User: The target is protein TusB from a BD1-7 clade bacterium.

Target sequence: MSQLHILGTLSPNAIDDMLPMINADDTLLLIDDAAYTAITGSSSQQRLDNIPCHVIALEEACVTRGITSPSFTTISMPEFVALSLDARHVLNWF

Starting binder sequence: QKEEEFYEKFYNYLQVFIVLIRYILKIYKLIKRLKESGSGDEDEKEIKKLKKIIKELIEGLILIVEKMTDLIKEAAEQ

This is the structural model for those sequences.
């Protein structure tokens, strides 16, 4: 089982701390303000350019921020909970 | 080995619980700010939308608590 990384901020420090902990078989879930990285061509998205793992976003976070065509696949709240139950480790980045 | 697996699962569920709580608190603070500003009808629609998000987050919390309870019950039966 892979690790689940939950990123909830655009803080460069949090992203810089997170990036070296990611393995290719992990999953990155974007919630809250981190959903802004799902906007194609945004400066926020560039911070994740070299990420080696699967990236997904919480649907609610995109909808509330007006992101109608997110670059990443979205998941529902029940899907988020199910994903976290299957992960080997859950890591939070605030 | 069984103890180690229990603590790993419990820790993961707790991390999800913490994420959901922090998110709820952030939305609560936003609702509080909107109420204090005294804005018009558009703020009322925004507050209703934010309350719906809190409801979804609470439903997620309930599911996580159910899974933590199941885990504790399994450990107690051994």
């Amino acid at each position: 089982m892979s690790q689940l990384h939950i990123l909830g901020t655009l803080s460069p420090n949090a992203i810089d701390d997170m990036l070296p902990m990611i393995n290719a078989d992990d999953t990155l879930l974007l919630i809250d303000d981190a959903a802004y990285t799902a906007i194609t061509g945004s400066s926020s998205q560039q911070r994740l350019d070299n990420i080696p793992c699967h990236v997904i976003a919480l649907e609610e976070a995109c909808v509330t921020r007006g992101i109608t065509s997110p670059s990443f696949t979205t998941i529902s709240m029940p899907e988020f909970v199910a994903l976290s139950l299957d992960a080997r480790h859950v890591l939070n980045w605030f | 080995q069984k103890e180690e697996e229990f603590y790993e699962k419990f820790y993961n569920y707790l991390q999800v619980f913490i994420v959901l709580i922090r998110y709820i608190l952030k939305i609560y603070k936003l609702i509080k700010r909107l109420k204090e500003s005294g804005s018009g009808d558009e703020d009322e629609k925004e507050i209703k939308k934010l309350k719906k998000i809190i409801k979804e987050l609470i439903e997620g919390l309930i599911l996580i608590v159910e899974k933590m309870t199941d885990l504790i019950k399994e450990a107690a039966e051994q």

All structures and outcomes here are computed, with the effect of each replacement inferred from the modelled interface rather than measured.

What does L20I do to the binder?

Advisor: Predicted binding is essentially unchanged. L20 rests against the target's F80, while isoleucine only grazes F80 and V81. Small gains and losses elsewhere may cancel out. The parent sequence keeps leucine.

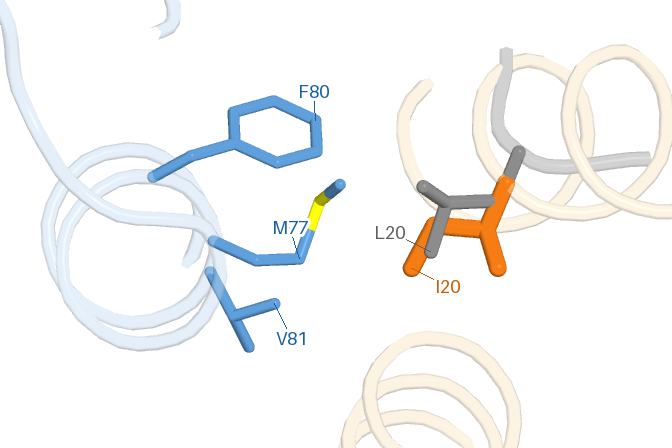
L20I near the target's M77, F80 and V81, with the old side chain gray, the new one orange and target residues blue. Dashes in these pictures mark polar contacts in a single prediction; the text goes by what most predictions agree on, which may be fewer bonds.

User: How about K9R+Q15N?

Advisor: Predicted binding is improved, and this becomes the parent sequence. Position 9 has no persistent contact before or after. Q15's side chain hydrogen-bonds to the target's N92, whereas the shorter N15 bonds to the V90 backbone, keeping its own backbone bond to N92. Asparagine may suit this strand, though the replacements are not separated.

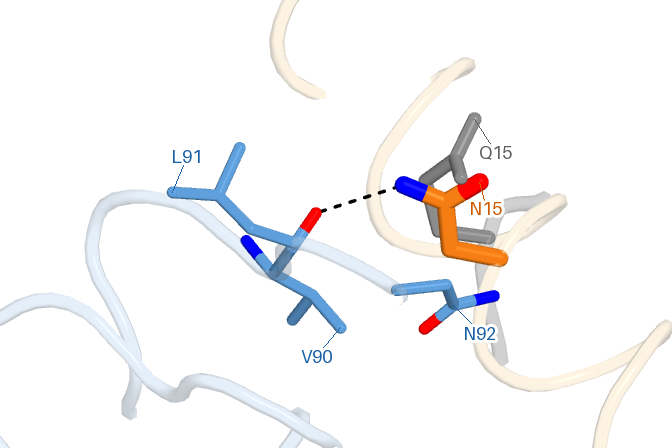
Q15N beside the target's V90, L91 and N92.

User: And K49E+L63M?

Advisor: This mutant is expected to be a weaker binder and is dropped. K49 has no regular target partner, while L63 touches the target's L85. The mutant cannot be placed reliably, so the cause is unclear.

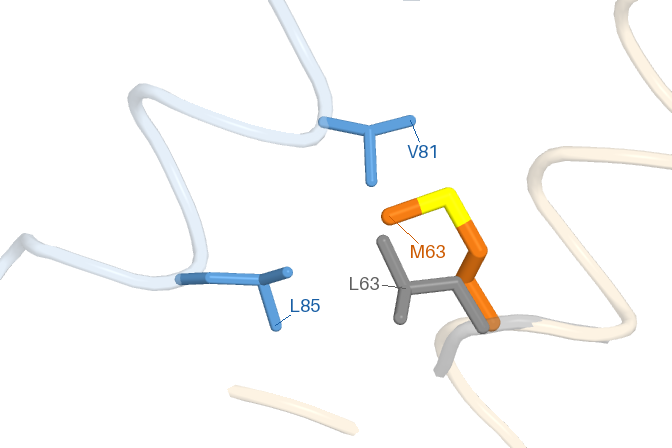
L63M with the target's V81 and L85.

User: What happens with V19A+A75Y?

Advisor: The pair is computed to be favorable and is carried forward. V19 meets the target's I6, I31 and F80; alanine meets I6 and F94. Position 75 stays off the interface. The binder's Y23 regains a hydrogen bond to target E60, and its K26 a salt bridge to D33. A smaller residue 19 may let the helix settle differently, but Y75 could also contribute.

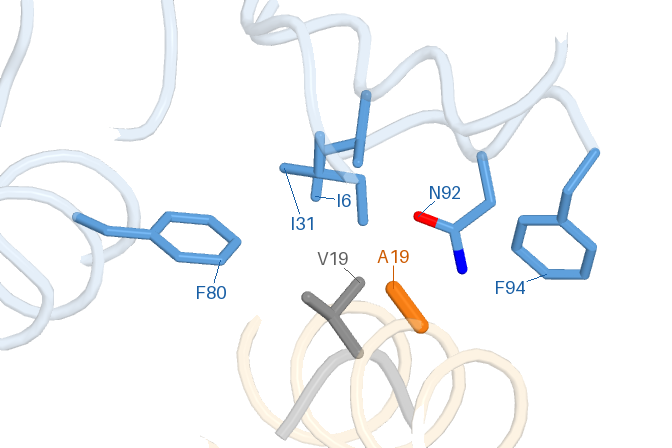
V19A among the target's I6, I31, F80, N92 and F94.

User: What about R9Q+R22M?

Advisor: Predicted binding is sharply reduced. In the current parent sequence, R9 hydrogen-bonds to the target backbone at S84, L85 and A87, and glutamine loses that hold. M22 keeps R22's contact with target F94 but lacks its charge. Either loss could matter, and both arginines stay.

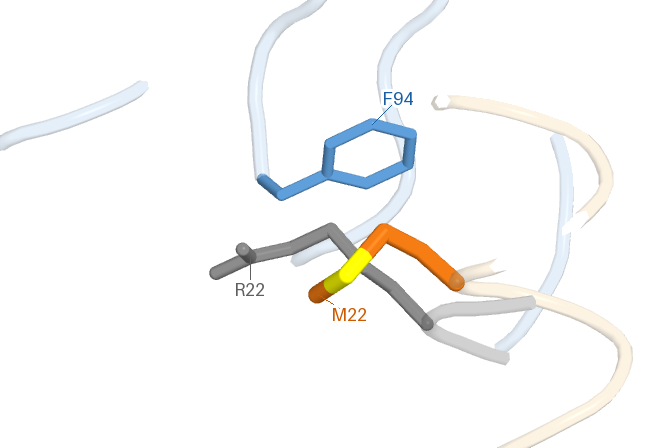
R22M next to the target's F94.

User: Does Y13L change anything?

Advisor: It is predicted to be beneficial and joins the parent sequence. Both side chains lie against the target's L85, so the contacts do not explain the gain. Perhaps the smaller, purely nonpolar leucine fits that neighbor more comfortably.

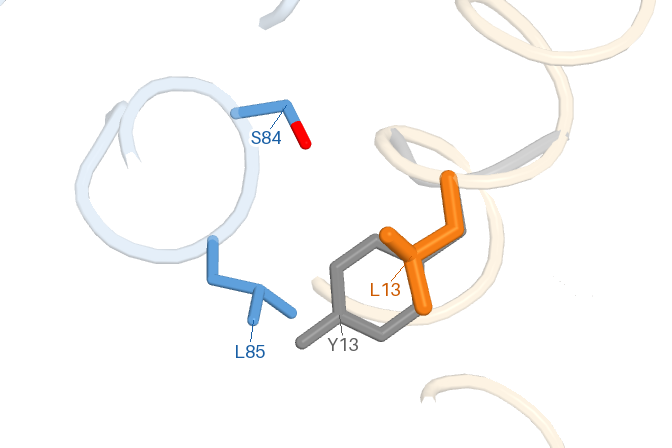
Y13L alongside the target's S84 and L85.

User: How does K26Y+K67E fare?

Advisor: It is computed to be strongly unfavorable and is set aside. The binder's K26 forms salt bridges with the target's D32 and D33, which tyrosine cannot do, and K67 leans on L85. Lost charge pairing is a plausible cause, but there is no dependable model of the mutant complex.

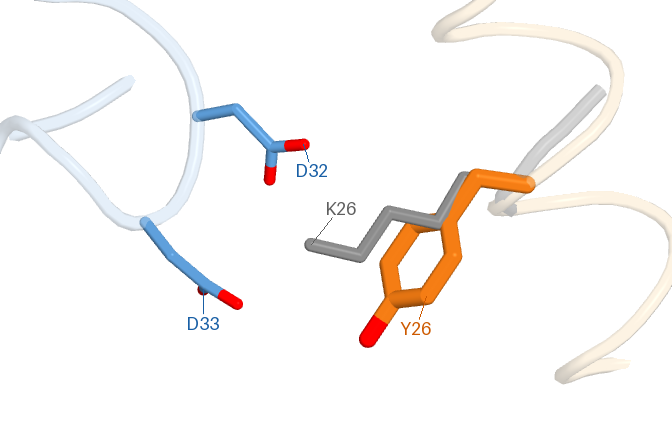
K26Y overlaid on the parent sequence's pose, near the target's D32 and D33.

User: And N12H+I18H?

Advisor: This is expected to be a much weaker binder, so neither replacement is kept. N12 hydrogen-bonds to the target backbone at A87, R88 and V90, while I18 only brushes N92 and F94. A bulkier ring may not reproduce asparagine's bonds, although the mutant's placement is uncertain and H18 may share the blame.

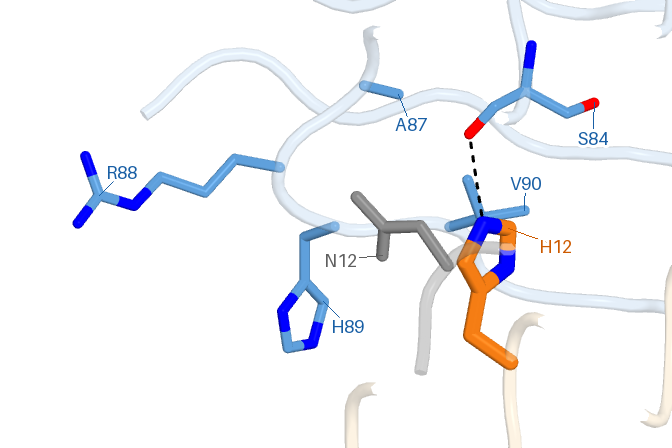
N12H with the target's S84, A87, R88, H89 and V90.

User: What about K26Y+K67I?

Advisor: Predicted binding is again greatly reduced, and the parent sequence stands. No reliable arrangement emerges. Different residues at 67 give the same result alongside Y26, which casts suspicion on removing the lysine facing the target's D32 and D33, without isolating it.

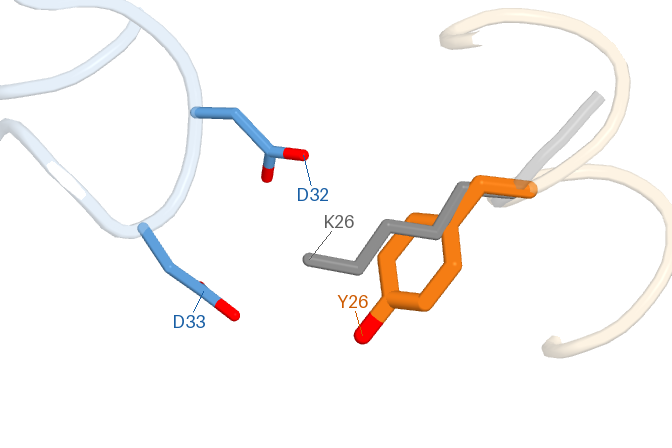
K26Y superimposed on the parent sequence's pose, beside the target's D32 and D33.

User: What does G60A do?

Advisor: It is predicted to be deleterious and is not adopted. Glycine and alanine both skim the target's M77 and V81. The binder's L57 gains contact with M77, but L20 loses it, L63 leaves P78, and Y23 loses its hydrogen bond to R65. The added methyl may shift how this parent sequence sits.

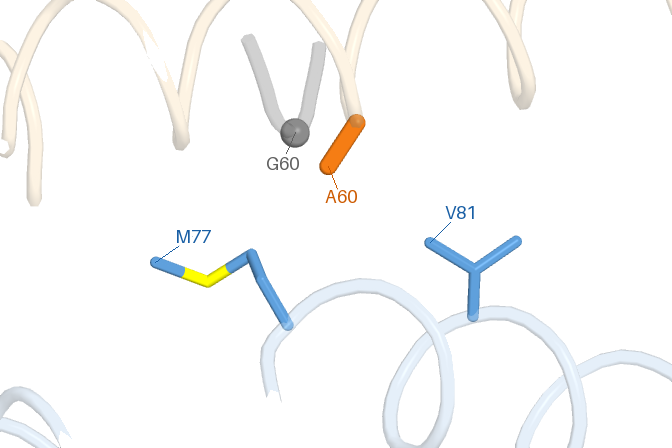
G60A facing the target's M77 and V81.

User: And D41P?

Advisor: The replacement is predicted to be neutral, so D41 stays. Neither residue engages the target, and proline is probably tolerated because this position lies near the start of the second helix.

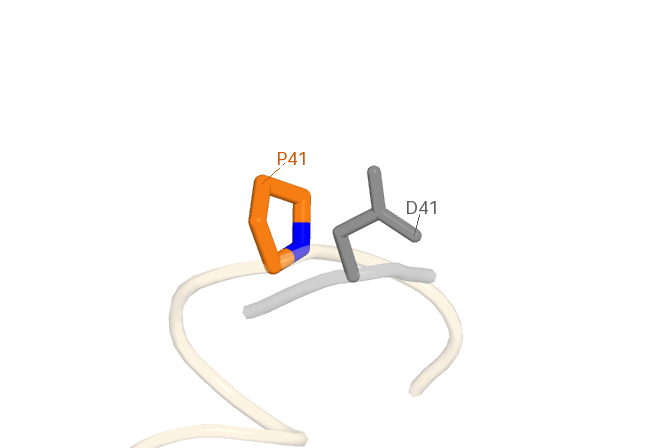
D41P, with no target residue close enough to draw.

User: How about R22L+Y23H?

Advisor: The pair is computed to be highly unfavorable and is discarded. L22 still touches the target's F94. H23 keeps Y23's contact with D32 but loses its hydrogen bonds to E60 and R65. As with M22, the charge at 22 disappears, a possible common cause that neither mutant isolates.

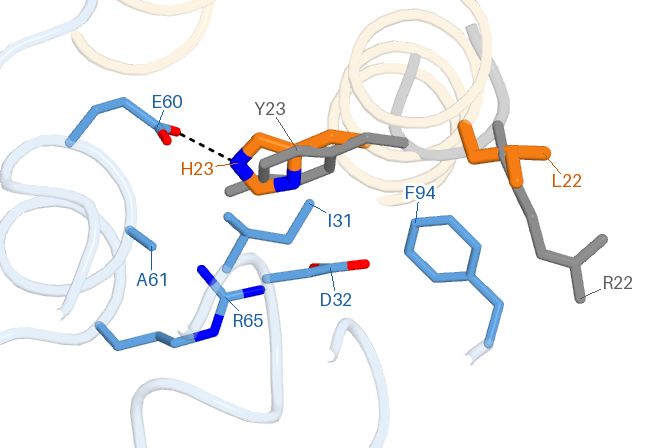
R22L and Y23H amid the target's I31, D32, E60, A61, R65 and F94.

User: What is the effect of L13I+K67R?

Advisor: Predicted binding is reduced, leaving the parent sequence as it is. Both positions touch the target's L85 before and after, so the contacts say little. Isoleucine's lower helix propensity is one possible factor.

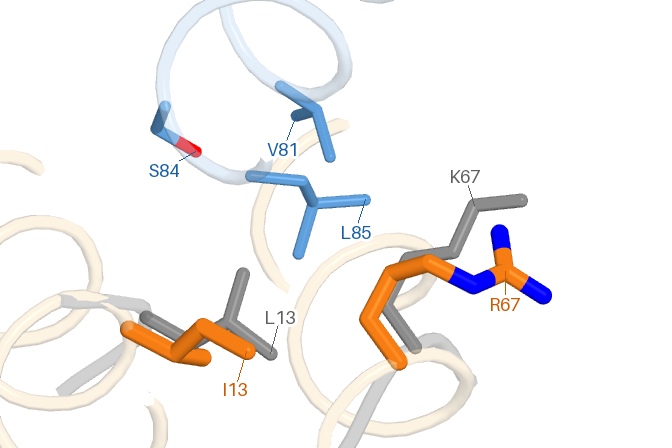
L13I and K67R near the target's V81, S84 and L85.

User: And E56K+L63F?

Advisor: A far weaker binder is expected, and the mutant is dropped. Lysine might relieve repulsion between the binder's E56 and the target's E60, while phenylalanine adds bulk where L63 meets P78 and V81. The complex is too uncertain to interpret, though both mutants that replace L63 fare poorly.

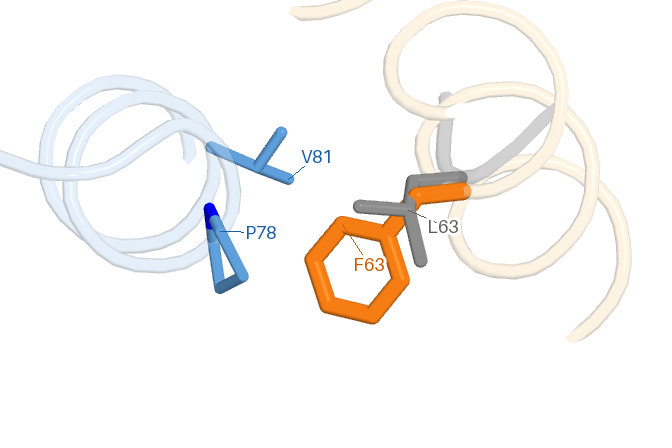
L63F beside the target's P78 and V81.

User: What happens with Y23I+G60A?

Advisor: Predicted binding is improved, and both enter the parent sequence. I23 gives up tyrosine's hydrogen bonds to the target's E60 and R65 and rests against nonpolar I31. The binder's A60 still skims M77 and V81, while its V16 gains contact with S84 and L20 with F80. Since G60A alone is computed to be unfavorable, Y23I appears to drive the gain, at least alongside alanine. Tyrosine's hydrogen bonds thus seem dispensable when a hydrophobic fit takes their place.

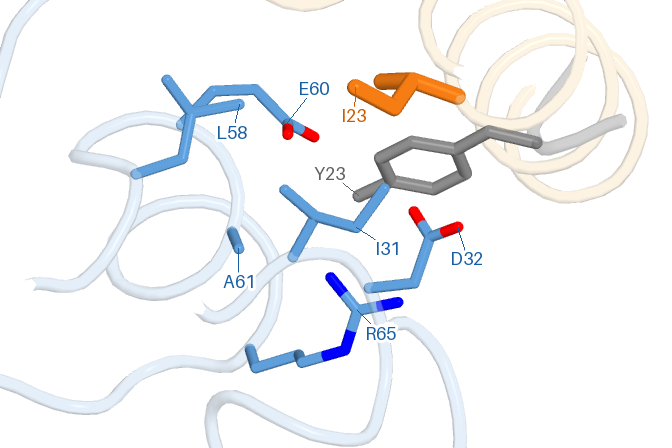
Y23I surrounded by the target's I31, D32, L58, E60, A61 and R65.

User: What does K67E do alone?

Advisor: Predicted binding is about unchanged, and K67 is retained. Glutamate also leans on the target's L85, although the binder's L63 loses touch with V81. Charge seems unimportant here, which further implicates K26Y in the earlier pairs, albeit in a different parent sequence.

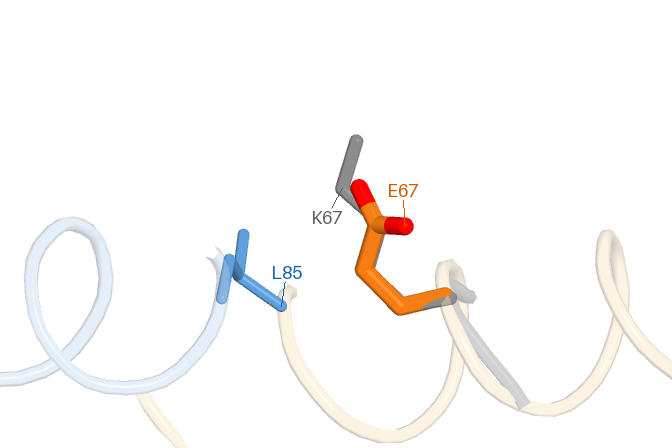
K67E next to the target's L85.

User: How about E8Y+I53A?

Advisor: This mutant is predicted to be deleterious and is not kept. Y8 adds the target's R88 to E8's contact with H89. A53 loses isoleucine's light touch on E60 and T64, and the binder's V16 parts from S84. Those losses may outweigh the added contact, but either replacement could be responsible.

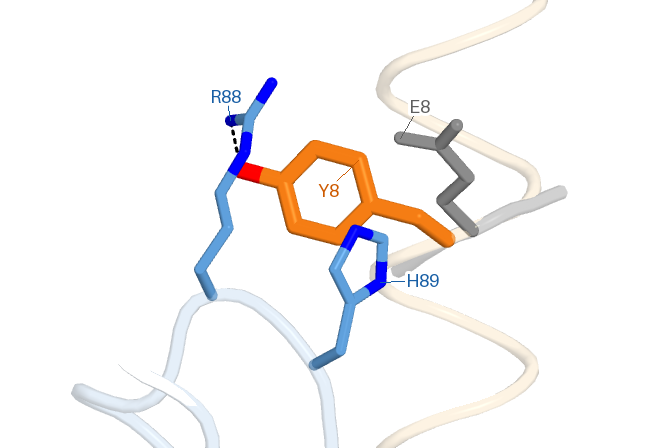
E8Y with the target's R88 and H89.

User: And D41P in this parent sequence?

Advisor: It is again computed to be neutral and is left out. Position 41 still makes no lasting contact with the target.

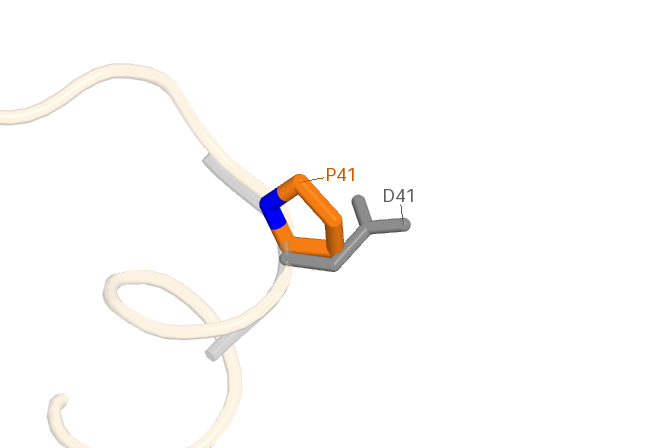
D41P, with no target residue near enough to show.

User: Which design is best overall?

Advisor: The one carrying K9R+Y13L+Q15N+V19A+Y23I+G60A+A75Y. It is expected to be a much stronger binder than the starting design, and its interface is modelled with confidence.

Final sequence: QKEEEFYERFYNLLNVFIALIRIILKIYKLIKRLKESGSGDEDEKEIKKLKKIIKELIEALILIVEKMTDLIKEYAEQ

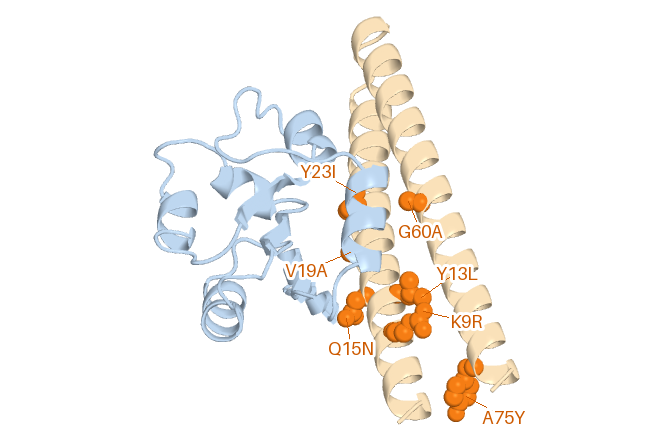
The final complex, with the target pale blue, the binder pale orange and side chains that differ from the start as orange spheres.

User: What does this target want from a binder?

Advisor: The predictions favor a first helix with three kinds of contact. Short amides, N12 and N15, hydrogen-bond to the target backbone around R88 and V90. Compact nonpolar residues fill the middle: V16 and L20 against the target's F80, A19 against I6, and I23 against I31. Positive R22 and K26 face the target's acidic D32, with R22 forming a salt bridge in the final model and also bonding to the target's G8 backbone.

On the second helix, L57 and L63 cover the target's M77 and V81, while position 67 meets L85 with either charge. Leucine is preferred over tyrosine at 13, and R9 seems worth keeping, though neither holds a steady contact in the final model.

The predictions argue against removing the positive charge at 22 or 26, putting histidine at 12, or replacing L63, although all of that evidence comes from paired replacements. They favor alanine at 60 only in company with I23.